# Antibody binding to Psychromonas acylphosphatase

A lone glutamate stands out at this site on Psychromonas acylphosphatase, amid lysines, arginines and aromatic rings. The binder is an antibody Fv, numbered sequentially along each chain. Every structure and change in binding described here is computed, not measured.

Target: MEEQDIQYVYKAIVKGKVQGVGFRYFTSKQAKRFNVLGHAKNLQDGSVEVLMLAKKASLLSLIQWLENGPETAIVESFEGEFIDVTEIGDEKPSGFSCL

Starting design: VH: QVQLQESGPGLVKPSETLSLTCTVSGGSVSSDLWSWIRQPPGKGLEWIGYILYEGRTNYNPSLRSRVTISVDTSKNQFSLKLSSVTAADTAVYYCARVVYDDDIMIYAFDIWGQGTMVTVSS VL: DIQMTQSPSSLSASVGDRVTITCQASQDIIDFLNWYQQKPGKAPKLLIYDASNLYTGVPSRFSGSGSGTDFTFTISSLQPEDIATYYCQQSDSKPFTFGLGTKVDIK

In silico complex, binder last:
């Protein structure tokens, strides 16, 4: 099985001025461009959780974009890790949602 | 409802600075992104730039060296200065709201002023 | 800069006709494409955003479709009040750029 066909899950927490500034909107559009499933979710502490499910190359493309985000946002930190697919529960995302 | 109104001189001499103000009513200049767009007579639309809520700006590269957009929160206004004008800068100038929403749309211009004609004449 | 090529530059149609306008971007813009209506002497009005979404208060006879580089704007049944110039505008990359417009007249 080629690595390119294996689906990976990456979970990131993005901190900074990232809520109310179009961060989830632009992330969802870039996710469509890179064929990444998951979500961008506003957290109560003002950060955004980004969950990404895709082939490794697609994940890396979206991650690279997320390090700076859209110009309307100010990304102060980006911390993420690969996680086991079982950690996202039984329901695989069918698209990319803003939560 | 948010409404926008341009004001400023309709005639500017070559080499001088074009200066326009957009007055925001029915909303706060601090709540959205604000843009200037121009249209030479009988021609298409050209985006000039916008200003974000904390004073950061983004300008069309073709105009960047001559453009300043700024906000005056005490008067609920934003403004355009375009230096060193020539006849090529003759146009109707519009101010517009750039709406952004995490869930809907960004960089659409949903509310426009009526426009003000600026003629650059020697 | 992303160039937006609109076709046709002008058209005439009868009341009740279906009108179709196209817009082509010089590179992939996903669905970051907006449509505006401008009547003579007036500011543009937003009709369609993100290729296919009808802006609030816009009549349902207006619609849009497409993604990537090729986009279509349709008036399903042309009305006398639809005499205007229509513009597409991409919002994927700065500078934001507009098509040159399509003038729509009634025969």
């Amino acid at each position: 099985m080629e690595e390119q066909d294996i689906q990976y899950v990456y979970k990131a927490i993005v901190k900074g001025k990232v809520q109310g500034v179009g961060f989830r909107y632009f992330t969802s559009k870039q996710a469509k461009r890179f064929n990444v499933l998951g979500h961008a979710k506003n957290l109560q502490d003002g950060s955004v959780e980004v969950l990404m499910l895709a082939k490794k190359a697609s994940l890396l493309s979206l991650i690279q974009w997320l390090e700076n985000g859209p110009e309307t946002a100010i990304v102060e930190s980006f911390e993420g890790e690969f996680i086991d697919v079982t950690e996202i529960g039984d329901e695989k995302p069918s698209g990319f949602s803003c939560l | 409802q948010v409404q926008l109104q341009e004001s400023g001189p309709g005639l500017v001499k070559p080499s001088e600075t074009l200066s326009l103000t957009c007055t925001v009513s029915g909303g706060s200049v601090s709540s959205d992104l604000w843009s200037w767009i121009r249209q030479p007579p009988g021609k298409g639309l050209e985006w000039i730039g916008y200003i974000l809520y904390e004073g950061r700006t983004n300008y069309n590269p073709s105009l960047r060296s001559r453009v300043t957009i700024s906000v005056d929160t005490s008067k609920n206004q934003f403004s355009l200065k375009l230096s060193s004008v020539t006849a090529a800068d003759t146009a109707v100038y519009y101010c517009a709201r750039v709406v952004y929403d995490d869930d809907i749309m960004i960089y659409a211009f949903d509310i426009w002023g009526q426009g003000t004609m600026v003629t650059v004449s020697s | 800069d992303i160039q937006m090529t609109q076709s046709p530059s002008s058209l005439s149609a009868s009341v009740g006709d279906r009108v179709t306008i196209t817009c082509q971007a010089s590179q992939d813009i996903i669905d970051f494409l907006n449509w505006y209506q401008q009547k003579p002497g007036k500011a543009p009005k937003l009709l369609i955003y993100d290729a296919s979404n009808l802006y609030t208060g816009v009549p349902s006879r207006f619609s849009g479709s497409g993604s990537g580089t090729d986009f279509t704007f349709t008036i399903s049944s042309l009305q006398p009040e639809d005499i205007a110039t229509y513009y597409c505008q991409q919002s994927d990359s700065k500078p934001f750029t507009f098509g040159l417009g399509t003038k729509v007249d009634i025969k």

That glutamate, the target's Glu71, shares a loop with Thr72 and faces mainly VH. A target helix presents Arg24, Tyr25, Phe26, Lys29, Lys32 and Arg33 toward CDR-H3 and VL. Binder residues are labelled VH or VL throughout; all others belong to the target.

## The aromatic contacts and their neighbours

The first variant combines VH L33E and VH Y107F, and the predicted effect on affinity is strongly detrimental. VH Leu33 in CDR-H1 only grazes Thr72, while VH Tyr107 in CDR-H3 rests against Phe26. The variant has no reliable pose. A new negative charge near the Glu71 loop may be unwelcome, but the lost hydroxyl could also matter.

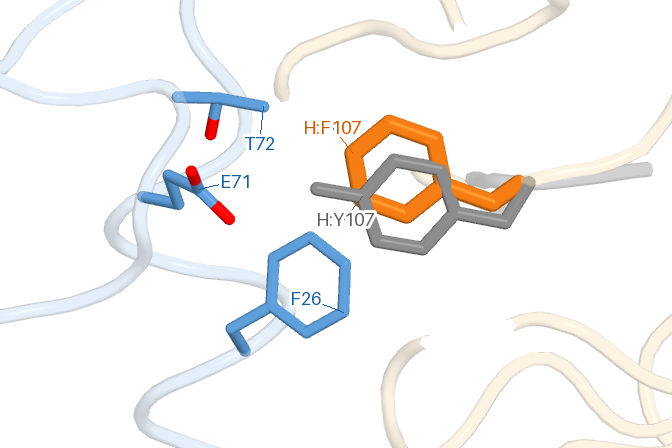
VH Y107F near Phe26, Glu71 and Thr72, with the old side chain gray, the new one orange and target residues blue. These views use one predicted model apiece and draw its polar contacts as dashes; some don't hold up in repeat predictions, and the text doesn't count them.

If VL D31Y and VL F32V are introduced in CDR-L1, the predicted verdict is severe impairment. VL Asp31 forms a salt bridge with Lys29, and VL Phe32 lies against Tyr25, Phe26 and Lys29. The edits remove a charge and a ring together, and without a dependable pose their effects cannot be separated.

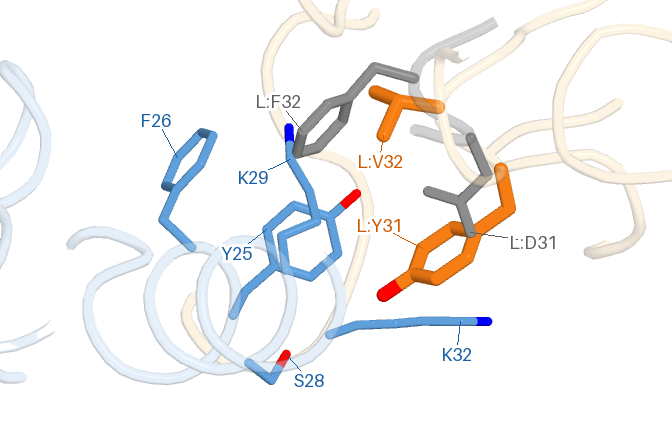
VL F32V and VL D31Y near Tyr25, Phe26, Lys29 and Lys32.

With VH Y53S and VL I29Y, predicted affinity decreases sharply. VH Tyr53 in CDR-H2 leans on Lys17, and VL Ile29 in CDR-L1 just brushes Arg33. The new complex cannot be placed with confidence. Serine may cover too little surface, or tyrosine may crowd the VL loop.

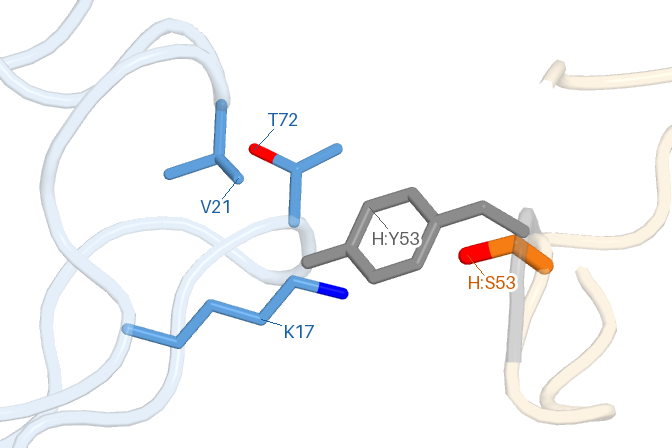
VH Y53S near Lys17, Val21 and Thr72.

For VL F32Y with VL D50G, the computed call is that binding is far down. VL Asp50 in CDR-L2 hydrogen-bonds to Tyr25 and pairs with Lys29, which a glycine cannot reproduce. The ring at VL 32 also gains a hydroxyl beside the helix. Either could explain why no convincing pose emerges.

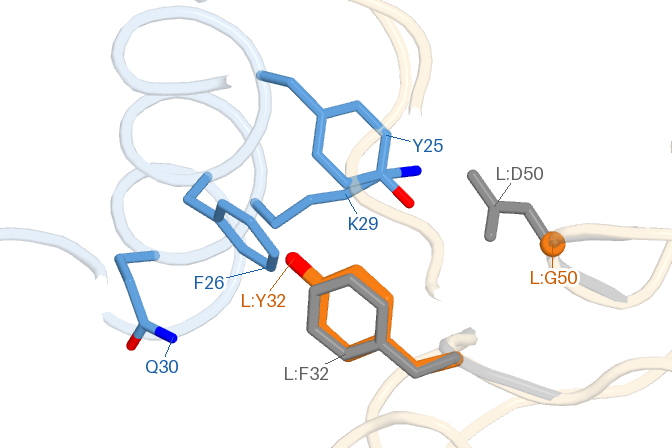
VL F32Y and VL D50G, laid onto the earlier design's pose, near Tyr25, Phe26 and Lys29.

## The helix and the Glu71 loop

The expected effect of VL D92Y on affinity is highly detrimental. VL Asp92 in CDR-L3 makes a salt bridge with Arg33, and the tyrosine variant has no trustworthy pose. This edit stands alone, so it suggests that Arg33 wants a small acidic partner.

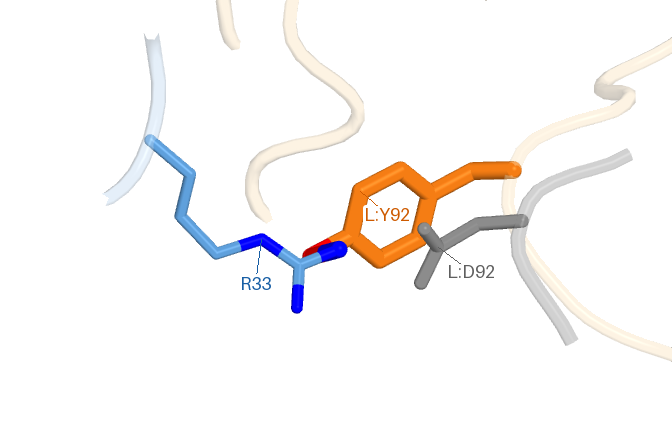
VL D92Y beside Arg33.

When VH L52M and VH Y107H are introduced, the prediction is essentially no change. In CDR-H2, VH Leu52 touches Thr72, and methionine reaches Glu71 as well. Histidine at VH 107 still meets Phe26, so another ring seems tolerable. Neither edit is kept.

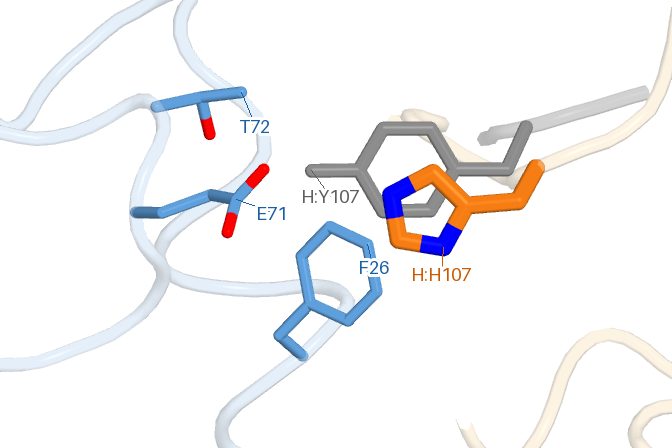
VH Y107H near Phe26, Glu71 and Thr72.

As a result of VL D50E, modelled affinity decreases. Glutamate keeps the charge that the aspartate offers to Tyr25 and Lys29, yet the pose becomes uncertain. Its extra methylene probably misplaces the carboxylate, so reach seems to matter along with charge.

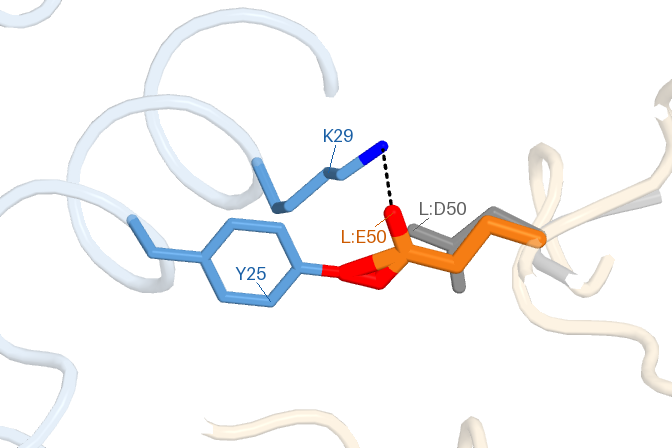
VL D50E beside Tyr25 and Lys29.

The call for VH R56A with VH I106V is that predicted binding is down. VH Arg56 in CDR-H2 hydrogen-bonds to the Glu71 backbone, and VH Ile106 in CDR-H3 sits against Tyr25. Both edits shorten a contacting side chain, but no settled pose shows which costs more.

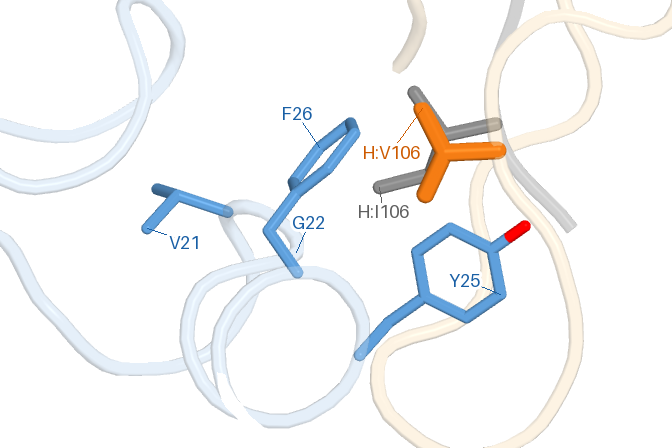
VH I106V near Val21, Gly22, Tyr25 and Phe26.

## Around Tyr25 and Phe26

For VL F32I, the predicted effect on affinity is strongly beneficial. Isoleucine keeps the phenylalanine's contact with Lys29 but gives up Tyr25 and Phe26, and VH Ile106 also leaves Tyr25. Meanwhile, VH Tyr100 reaches Thr72, and VH Asp102 gains contact with Gly22 and a hydrogen bond to the Arg24 backbone. The smaller side chain may let CDR-H3 seat better. This becomes the best design so far.

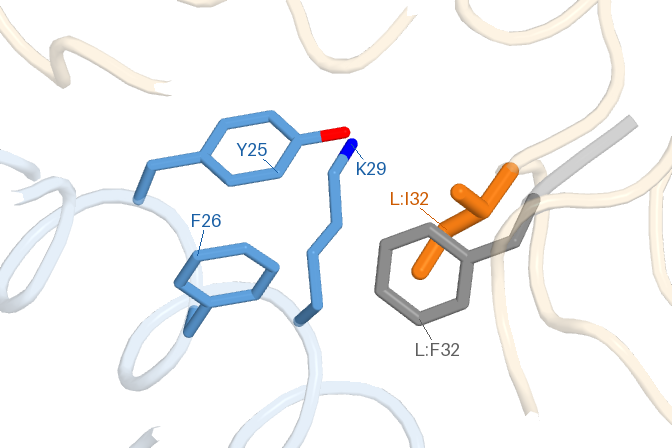
VL F32I beside Tyr25, Phe26 and Lys29.

If VH G55D and VH M105E are added, the computed verdict is improvement. VH 55 in CDR-H2 has no lasting target contact before or after. In CDR-H3, VH Met105 touches Tyr25 and Cys98, whereas glutamate retains only Tyr25. VH Tyr53 now packs against Thr72 and hydrogen-bonds to its backbone. Extra negative charge may suit this basic site, though neither acid forms a salt bridge. Both edits carry forward.

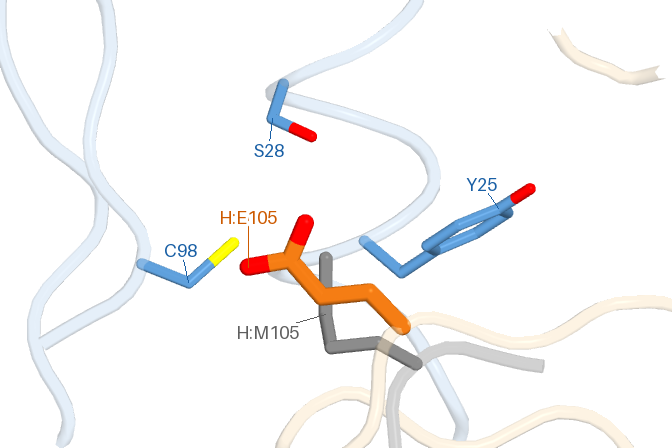
VH M105E near Tyr25, Ser28 and Cys98.

With VH E105Y, expected affinity decreases. The side chain trades Tyr25 for Phe26, while VH Tyr100 loses Phe26 and VH Asp102 loses both Gly22 and its hydrogen bond to the Phe23 backbone. The added ring plausibly displaces its CDR-H3 neighbours, so glutamate stays.

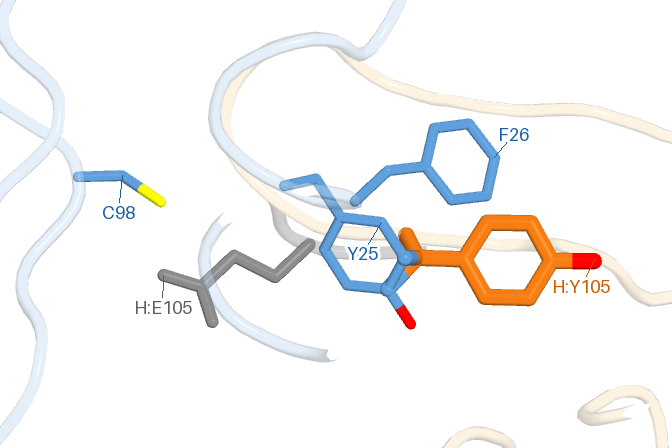
VH E105Y near Tyr25, Phe26 and Cys98.

## CDR-H2 and the VL loops

For VH L52I with VL I30F, the forecast is that binding is far down. VH 52 keeps Thr72 but loses Glu71, which the leucine reaches in the best design so far. VL 30 in CDR-L1 keeps Lys32 and Arg33 but loses Lys29. CDR-H2 gains contacts with Glu71, Ala73 and Ile74, yet VH Tyr100 leaves Phe26, and VH Tyr107 and VL Asp50 stop packing against Tyr25. The binder may be tilting away from the helix.

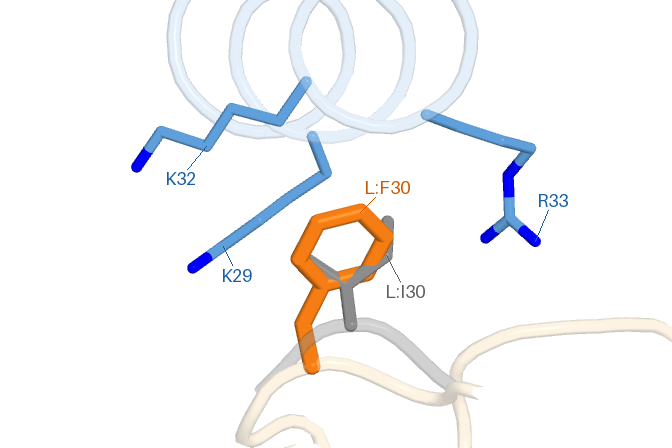
VL I30F beside Lys29, Lys32 and Arg33.

The modelled effect of VH Y53D with VL D50G is severely detrimental. The edits remove the ring that holds Thr72 and the carboxylate that engages Tyr25 and Lys29, and no credible pose remains. Both losses may contribute.

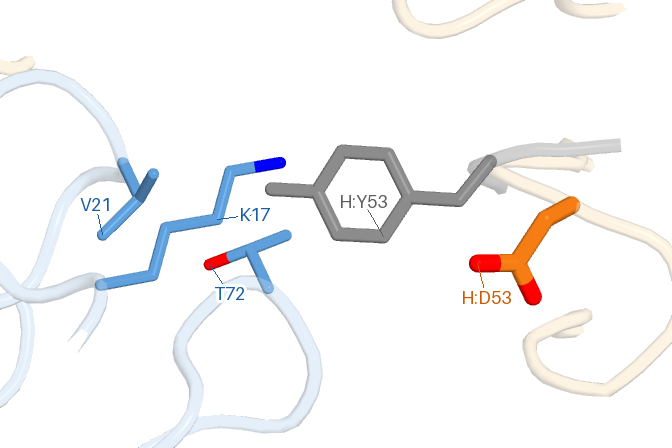
VH Y53D near Lys17, Val21 and Thr72.

If VH R56K and VL S91I are introduced, the predicted verdict is improvement. Lysine preserves the arginine's hydrogen bond to the Glu71 backbone, and VL 91 in CDR-L3 makes no steady target contact as either residue. Elsewhere, VL Asp31 gains a salt bridge with Lys32, and VH Glu105 shifts from Tyr25 to Cys98. The benefit may therefore be indirect, and neither edit can be credited alone. Both are kept.

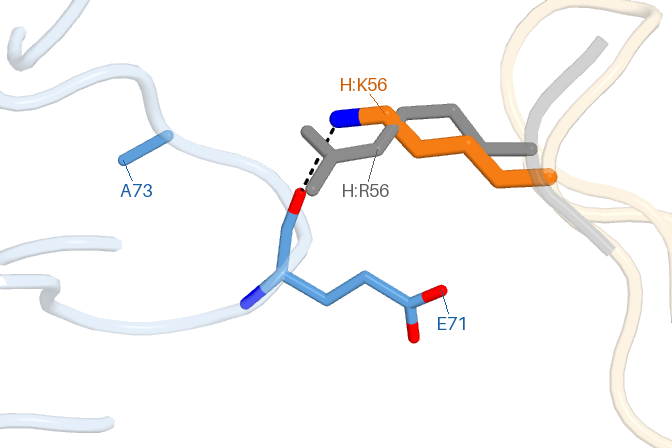
VH R56K beside Glu71 and Ala73.

As a result of VL I32F and VL F96W, computed affinity decreases. The restored phenylalanine adds Tyr25 and Phe26 to the isoleucine's Lys29 contact, while VL 96 in CDR-L3 stays off the target. VH Glu105 moves from Cys98 back to Tyr25, and VH Asp102 swaps packing against Tyr25 for a hydrogen bond to its backbone. The result fits the earlier preference for isoleucine, although the tryptophan may contribute.

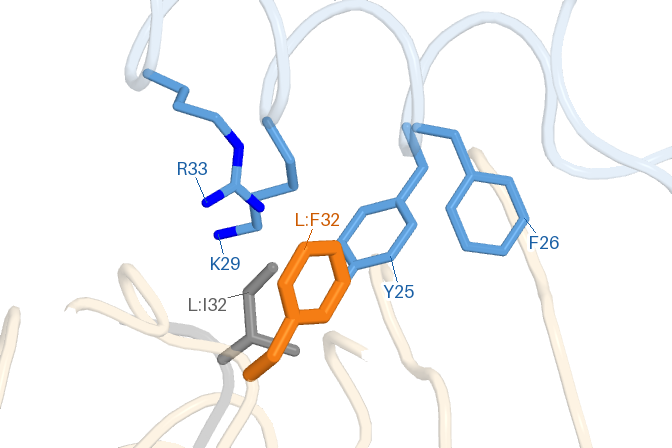
VL I32F near Tyr25, Phe26, Lys29 and Arg33.

## The whole interface

The best design overall carries VH G55D, R56K and M105E with VL F32I and S91I. It has a confidently modelled interface and is predicted to bind far better than the start.

Final design: VH: QVQLQESGPGLVKPSETLSLTCTVSGGSVSSDLWSWIRQPPGKGLEWIGYILYEDKTNYNPSLRSRVTISVDTSKNQFSLKLSSVTAADTAVYYCARVVYDDDIEIYAFDIWGQGTMVTVSS VL: DIQMTQSPSSLSASVGDRVTITCQASQDIIDILNWYQQKPGKAPKLLIYDASNLYTGVPSRFSGSGSGTDFTFTISSLQPEDIATYYCQQIDSKPFTFGLGTKVDIK

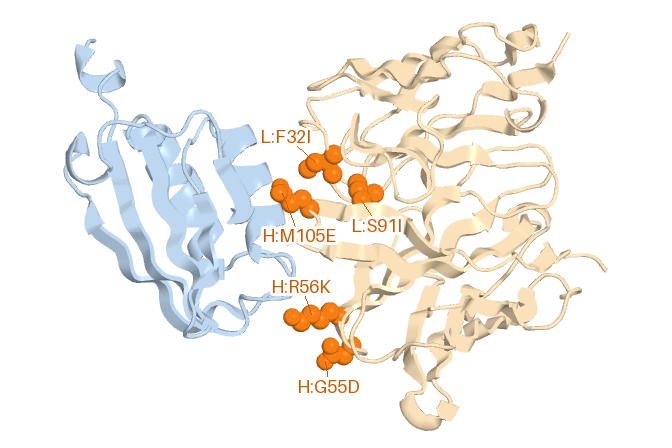
The final complex, with the target pale blue, the binder pale orange and side chains that differ from the start as orange spheres.

The predictions favor acidic partners for the basic helix: VH Asp102 and Asp103 for Arg24, VL Asp31 for Lys29 and Lys32, VL Asp50 for Lys29 and Tyr25, and VL Asp92 for Arg33. Around Tyr25 and Phe26, they favor rings at VH 100 and 107, with compact isoleucines at VL 30 and 32 along the helix. At the Glu71 loop, the preferred design uses VH Tyr50, Tyr53 and Lys56 for hydrogen bonds, VH Leu52 for packing and VL Lys94 for a salt bridge.

The predictions argue against lengthening VL Asp50, replacing VL Asp92 with tyrosine, or placing bulky rings at VL 32 or VH 105. Shrinking VH Tyr53 and enlarging VL Ile30 also look risky, though both are tested only alongside other edits.